Researcher: The target is a fatty acid-binding protein-like molecule from Onthophagus taurus: MALLAGKYQFERNEKYFEYLKSLGPEVSDEIASKLDGSKPTIDVVIDGNVCNISSSAGRGQKFTFGETFDEELFPGITVKTTATLNGNKVEVQSVFGDGRSGSRVFEFSDGGLIIHYSNAKGSGKRFFKRV

The starting minibinder is: GAIERAMRFYRQLKRLVRVLERNGKEEAAEILEILLREFGRIIREVLENNEDDPERVDRFLKKAQSAFLIIFFEFFGSPEFNFKNLFEEIEEQ

Predicted structure:
Amino acid sequence: MALLAGKYQFERNEKYFEYLKSLGPEVSDEIASKLDGSKPTIDVVIDGNVCNISSSAGRGQKFTFGETFDEELFPGITVKTTATLNGNKVEVQSVFGDGRSGSRVFEFSDGGLIIHYSNAKGSGKRFFKRV
Amino acid sequence: GAIERAMRFYRQLKRLVRVLERNGKEEAAEILEILLREFGRIIREVLENNEDDPERVDRFLKKAQSAFLIIFFEFFGSPEFNFKNLFEEIEEQ
């Protein structure tokens, strides 16, 4: 079983620009290009069935496997998220108050992490190496 | 209406940029500034084009708002780092 906890350094994207554009016509090429060029690091900490996945860009995301939790991102704007540990994968499903949904799958291996992003209209990947 | 809701969202994002800057979250603030600029441009285009269908305007602006929040959430994706918590920090200062 691959070790999940650790630190990961950004290596490359695959179709991440296209994924970002799939979120809607309001996502300009400038926005998608800026985000596609970002190079975050990822830090994963696991304590029992509680997982904290953080990035250098922010504080990260904390969840308890198998539990759905609600949060208010902005006054009147909510998201409902469920995370599941399935072998070497942390599968995260989010549903926003406007009915959009998205999926992120954190796929761990001995030397790396691949984050798979998808929604109804598109998909993409970000690749990280364990450091 | 739709425009009023969009302007409220715009103002909240603008305030949040300043919070992020004051708390040393420079990359997050830069990304949010880009989203803020783009949403402002979208609002201006709606106003300048005299769109007559209020339901169409409402759906477009809601989609833009949600897309930007999804991007921000995915990039920063933290219950501990969300807009509500940051607003509470400002009000305590």
């Amino acid at each position: 079983m691959a070790l999940l906890a650790g630190k990961y350094q950004f290596e490359r994207n695959e179709k991440y620009f296209e994924y970002l554009k799939s979120l809607g016509p309001e996502v300009s090429d400038e926005i998608a290009s800026k985000l596609d060029g970002s190079k975050p690091t990822i830090d994963v900490v696991i304590d029992g069935n509680v997982c904290n996945i953080s990035s250098s860009a922010g504080r990260g995301q904390k969840f308890t496997f198998g539990e759905t939790f609600d949060e208010e991102l902005f006054p009147g704007i909510t998201v409902k998220t469920t995370a599941t540990l399935n072998g070497n994968k942390v599968e995260v499903q989010s549903v926003f108050g406007d009915g959009r949904s998205g999926s992120r799958v954190f796929e761990f291996s001995d030397g790396g992490l691949i984050i798979h992003y998808s929604n109804a209209k598109g998909s993409g990947k970000r690749f990280f190496k364990r450091v | 209406g739709a425009i009023e809701r969009a302007m409220r969202f715009y103002r909240q994002l603008k305030r949040l940029v300043r919070v992020l800057e004051r708390n040393g979250k420079e990359e997050a603030a830069e990304i949010l500034e880009i989203l803020l600029r783009e949403f402002g441009r979208i609002i201006r285009e709606v106003l300048e084009n005299n769109e007559d269908d209020p339901e169409r305007v409402d759906r477009f602006l809601k989609k833009a708002q949600s897309a930007f929040l999804i991007i921000f959430f995915e990039f920063f994706g933290s219950p501990e780092f969300n807009f509500k918590n940051l607003f509470e920090e400002i009000e305590e200062q």

Modeller: All structures and binding outcomes here are computed predictions, not measurements.

Researcher: The first variant carries I71A and E74L in binder helix 3, S78A in the following loop, and K84E in helix 4. I71 grazes target I31 and L35; E74 hydrogen-bonds to target Y19, S78 to target G60 through the backbone; K84 pairs with target E72. Do these mutations damage binding?

Modeller: They do; predicted binding suffers badly, and no reliable pose emerges. Reversing a charge beside target E72 may contribute, but no mutation is isolated.

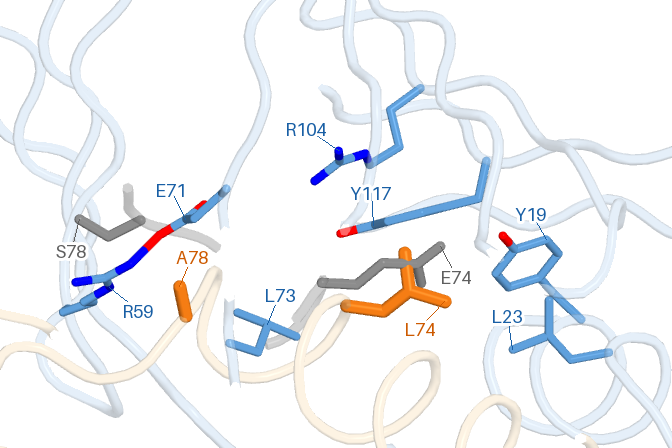
E74L and S78A with target Y19, R59 and E71, old side chains gray, new ones orange and target residues blue. The close-ups each come from a single predicted structure, whose polar contacts are dashed; the discussion ignores those that don't recur across predictions.

Researcher: In helix 2, L35 and E38 rest against target I31, and E38 hydrogen-bonds to target S28. Is the binder improved by L35W and E38W?

Modeller: It appears not; predicted binding worsens, without a dependable pose. Two bulky rings may crowd this helix contact.

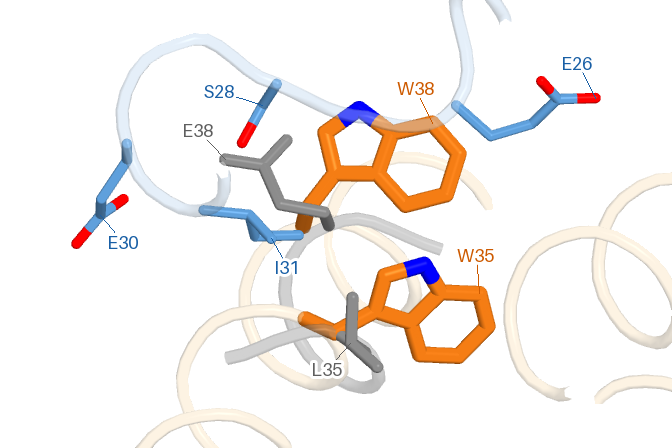
E38W and L35W with target S28, E30 and I31.

Researcher: Suppose I71E and E74A replace the side chains near target I31, L35 and Y19. Would the binder be poorer?

Modeller: Yes, far poorer in the prediction, with its placement uncertain. A charge facing those greasy residues could be costly.

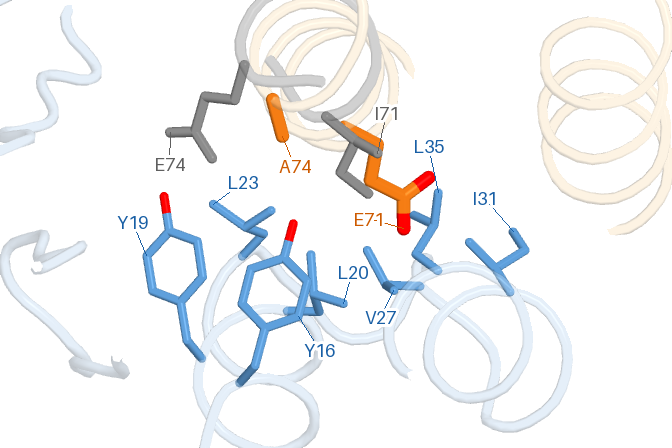
E74A and I71E, overlaid on the earlier pose, with target Y19, I31 and L35.

Researcher: Are K25L, F76G, F81L and F83W bad news? Loop residues K25 and F81 touch target R59, K25 only lightly. Loop residue F76 lies against target A57 and G58, and helix 4's F83 against target L73.

Modeller: No, they are predicted to be good news, and this becomes the reference. L25 meets target G58, G76 makes a backbone hydrogen bond with target R59, and W83 packs against that arginine, while L81 loses steady contact. Removing lysine near arginine may ease repulsion, and glycine may free the backbone.

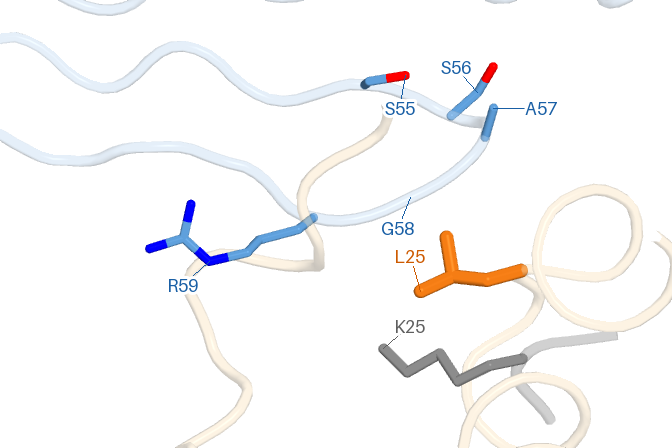
K25L with target A57, G58 and R59.

Researcher: Binder E27 hydrogen-bonds to target S38, L35 touches target I31, R37 pairs with target E30, and helix 3's I70 contacts target L23, E26 and V27. Is E27D, L35I, R37Y and I70Y a stronger or weaker combination than the reference?

Modeller: A much weaker one, as modelled, with no trustworthy pose. Tyrosine may be too large for position 70, among several possible causes.

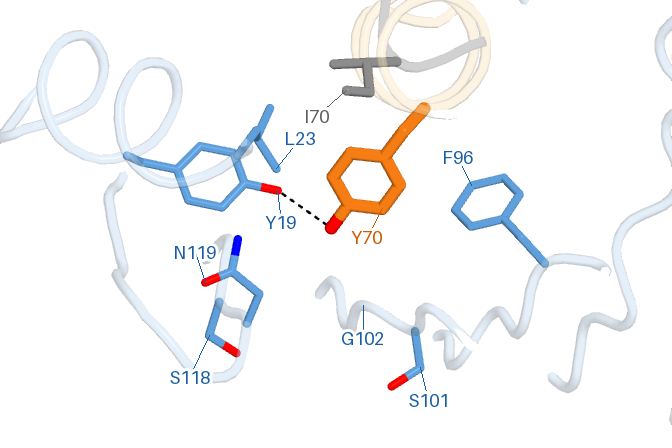
I70Y with target Y19, L23 and F96.

Researcher: Helix 2's I31 touches target K34 and L35, and helix 4's F87 touches target P75. With I31T and F87E, does binding match, exceed or fall short of the reference?

Modeller: It is predicted to exceed it, giving a new reference. T31 keeps both contacts, E87 has no stable partner, and W83 gains target F74 and P75. The tryptophan may be taking over the patch that F87 vacates.

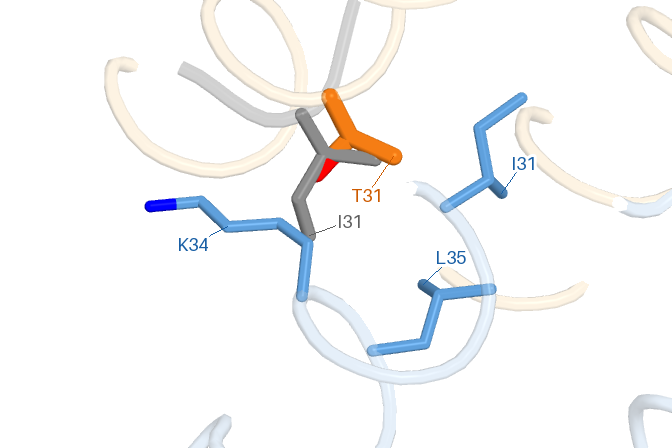
I31T with target I31, K34 and L35.

Researcher: Binder I70 sits against target L23, E26 and V27, and L81 now touches target R59. Do I70Q and L81Y harm binding?

Modeller: They do, severely, in the prediction, and the pose is unresolved. Glutamine, like tyrosine, may suit position 70's largely hydrophobic surroundings poorly.

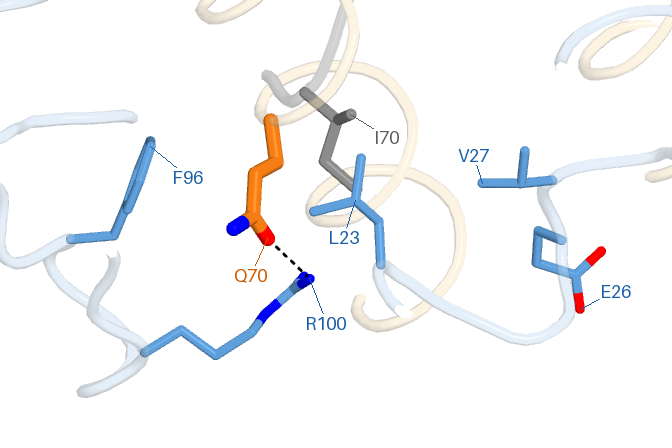
I70Q with target L23, E26 and V27.

Researcher: In helix 3, L69 contacts target L73, I77 and F96, and F75 contacts target L35 and A57. Do L69G and F75Y improve the binder?

Modeller: It appears so; predicted binding improves, and both mutations join the reference. G69 only brushes target L73, while binder F73 gains target V79. Y75 keeps its packing and adds a backbone hydrogen bond with target R59. Losing the leucine may let the helix settle closer.

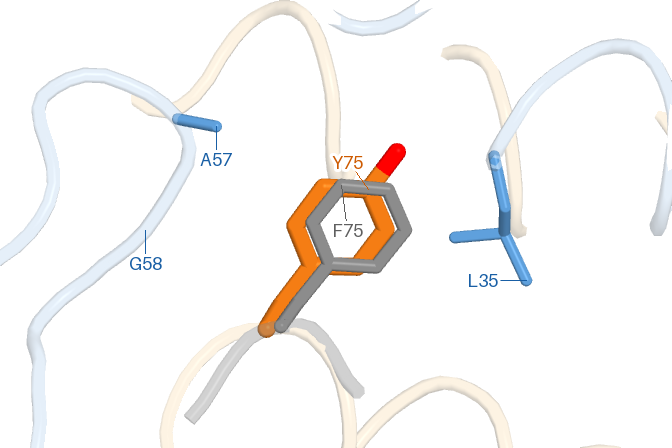
F75Y with target L35, A57 and G58.

Researcher: Helix 1's F9 touches target F74. Binder E74 now hydrogen-bonds to target Y16, contacts target L20 and L35, and pairs with target R104. Would F9M and E74Q make a poorer binder?

Modeller: Yes, a poorer one is expected. M9 keeps its contact, and Q74 keeps the hydrogen bond but loses the salt bridge. Either that loss or the missing aromatic ring could matter.

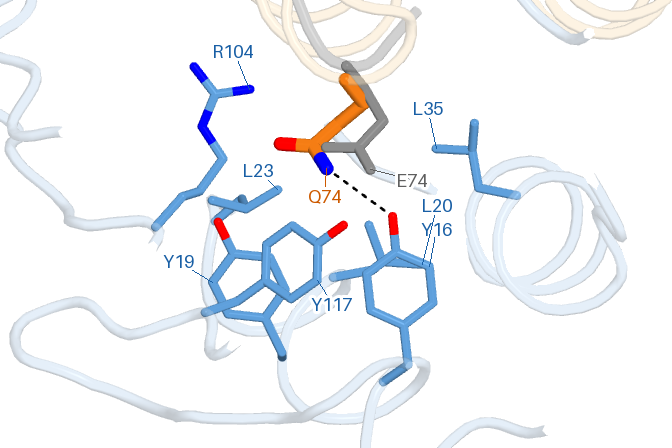
E74Q with target Y16, L20 and R104.

Researcher: Helix 3's A67 touches target E26; helix 4's I90 has no lasting target contact. Are A67S and I90V bad news?

Modeller: Yes, very bad news for predicted binding. S67 only skims target E26 and V27, V90 stays clear, and binder S66 loses hydrogen bonds to target E26 and R100. Small changes may shift helix 3.

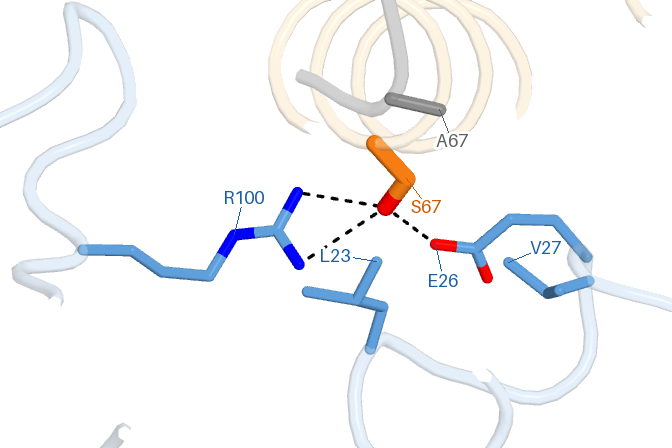
A67S, the old binder overlaid on the new pose, with target E26, V27 and R100.

Researcher: Take E74Q again, at the contact with target Y16 and R104, plus N82D, a loop position grazing target E72. Stronger or weaker?

Modeller: Neither; predicted binding is about equal, so the reference stays. Q74 keeps its packing but neither polar bond, and D82 makes no steady contact. The salt bridge thus looks dispensable, casting suspicion on F9M earlier.

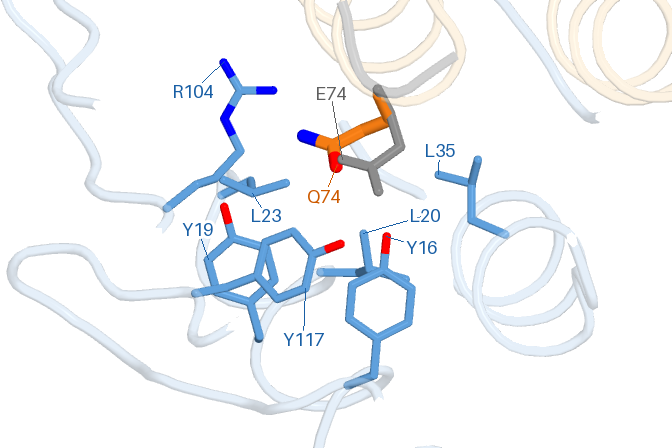
E74Q with target Y16, L35 and R104.

Researcher: Binder A67 touches target E26, and Y75 contacts target L35, A57 and R59. How do A67S and Y75W compare with the reference?

Modeller: Predicted binding falls short. S67 hydrogen-bonds to target E26 and R100, but binder S66 loses its bond to R100. W75 keeps its packing without the backbone bond to target R59, so the larger ring may displace the backbone.

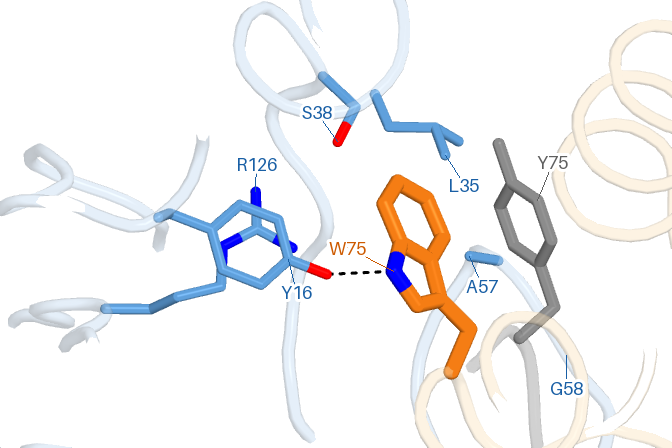
Y75W with target L35, A57 and G58.

Researcher: Helix 3's F73 nestles among target L73, V79, S94, F96 and R104, and binder W83 covers target F74 and P75. Do F73Q and W83F damage binding?

Modeller: They do; predicted binding drops. Q73 hydrogen-bonds to target S94 and, through its backbone, R104, while F83 just reaches target L73. Polar bonds probably cannot replace the lost hydrophobic packing.

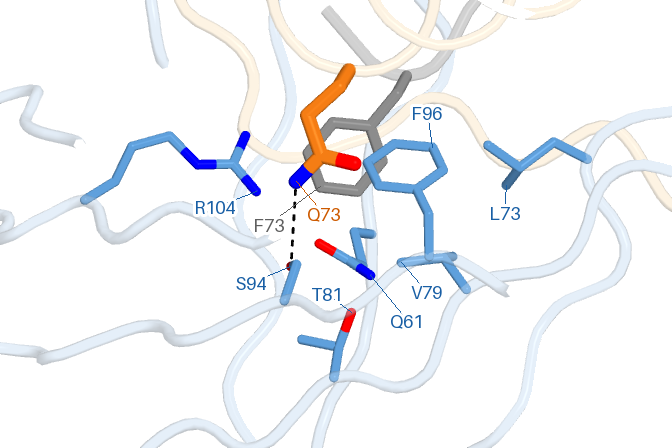
F73Q with target V79, S94 and F96.

Researcher: Helix 3's Q65 touches target F74, and binder F73 fills that same pocket. Do Q65M and F73R help?

Modeller: It appears not; predicted binding worsens sharply. M65 shifts to target I77. R73 pairs with target E71 and hydrogen-bonds to target T81 and S94, but sits near target R104. Burying like charges together may outweigh those bonds.

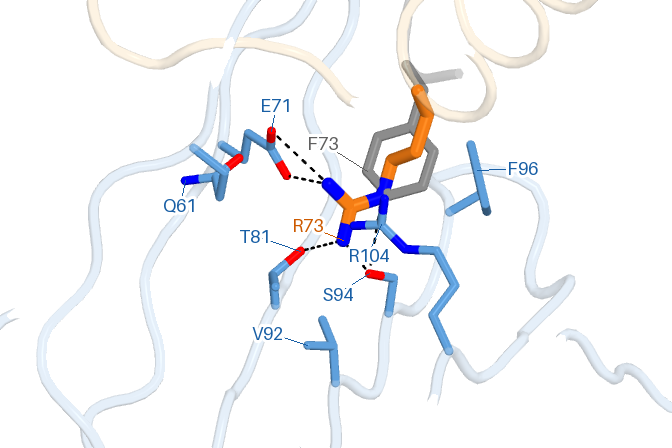
F73R with target E71, T81 and R104.

Researcher: Suppose we have L35N, R37Y, G69N and F73Y. The old residues respectively touch target I31, pair with target E30, graze target L73 and fill the pocket by target F96. A poorer binder?

Modeller: Yes, predicted to be much poorer, with no convincing pose. Extra polar groups at hydrophobic contacts are a plausible cause.

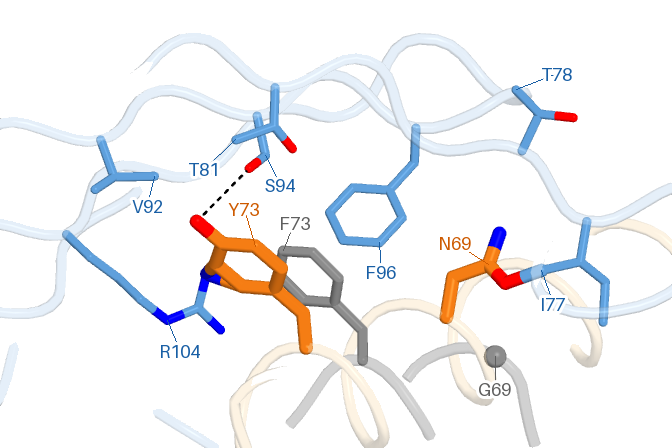
F73Y and G69N with target I77, S94 and F96.

Researcher: Binder R37 forms a salt bridge with target E30, and helix 3's K63 touches target E26. Are R37N and K63R bad news?

Modeller: Neither good nor bad in the prediction, so the reference stands. N37 loses contact, while R63 packs against target P25 and E26 and hydrogen-bonds to P25's backbone. The effects may cancel, or both be minor.

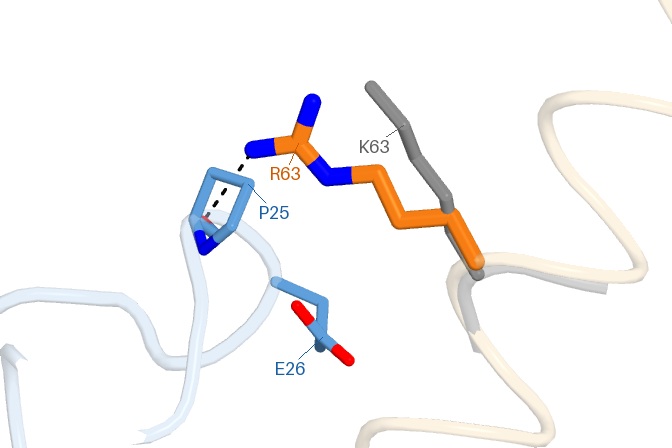
K63R with target P25 and E26.

Researcher: Binder G69 grazes target L73, and loop residue G77 grazes target G60, Q61 and E71. Do G69F and G77T strengthen or weaken binding?

Modeller: They are predicted to weaken it. F69 contacts target L73, I77 and F96, and T77 hydrogen-bonds to target E71, but binder F73 loses target V79. As with leucine, bulk at 69 may keep F73 from seating fully.

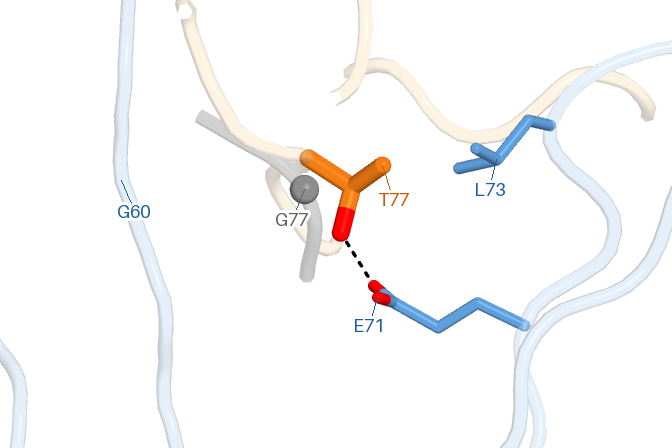
G77T with target G60, E71 and L73.

Researcher: Helix 2's E30 pairs with target K34, and binder A67 touches target E26. Where do E30D and A67E stand against the reference?

Modeller: Far short, as computed. D30 keeps the salt bridge, E67 presses against target E26 and V27, and binder E27 loses its bond to target S38. Adjacent glutamates may repel each other.

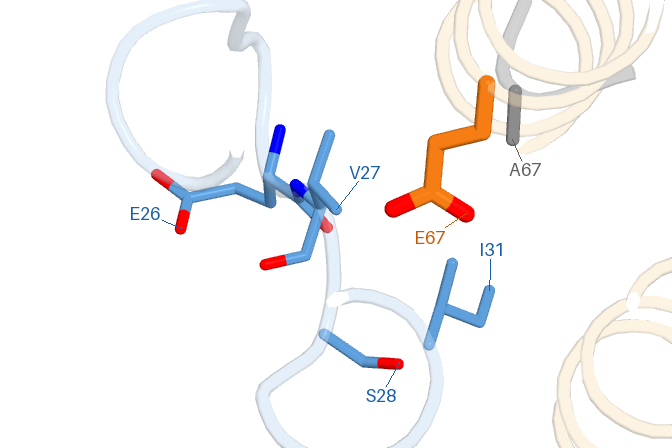
A67E with target E26, V27 and S28.

Researcher: Which design is best overall?

Modeller: The reference carrying K25L, I31T, L69G, F75Y, F76G, F81L, F83W and F87E. It has a confidently modelled interface and far better predicted binding than the start: GAIERAMRFYRQLKRLVRVLERNGLEEAAETLEILLREFGRIIREVLENNEDDPERVDRFLKKAQSAFGIIFFEYGGSPELNWKNLEEEIEEQ

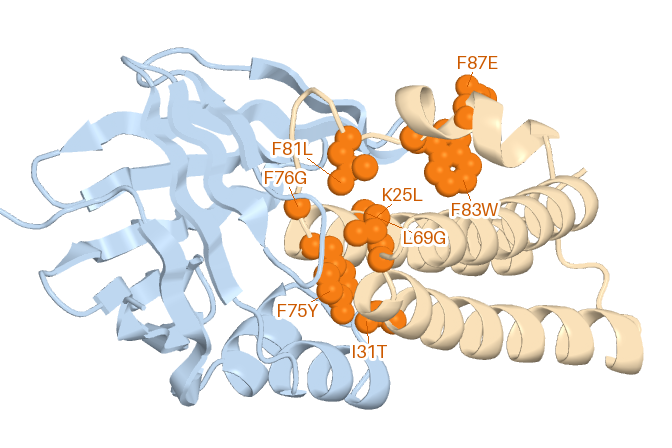
The final complex, target pale blue and binder pale orange, with changed side chains as orange spheres.

Researcher: What does this target want from a binder?

Modeller: Mutations came in groups, so individual preferences are inferences. The predictions favor hydrophobic anchors on binder helix 3: I70 against target L23 and V27, I71 against target I31, F73 beside target V79 and F96, and Y75 against target L35 and A57. They favor small residues at binder 67 and 69, and glycine at 76.

Around that core, they favor binder L35 against target I31, L25 by target G58, and aromatic F9 and W83 on target F74. The salt bridges from binder R37 and E74 appear negotiable. They disfavor polar replacements for the anchors, added bulk at binder 35, 69 and 75, and like charges near target E26 or R104, even where new hydrogen bonds form.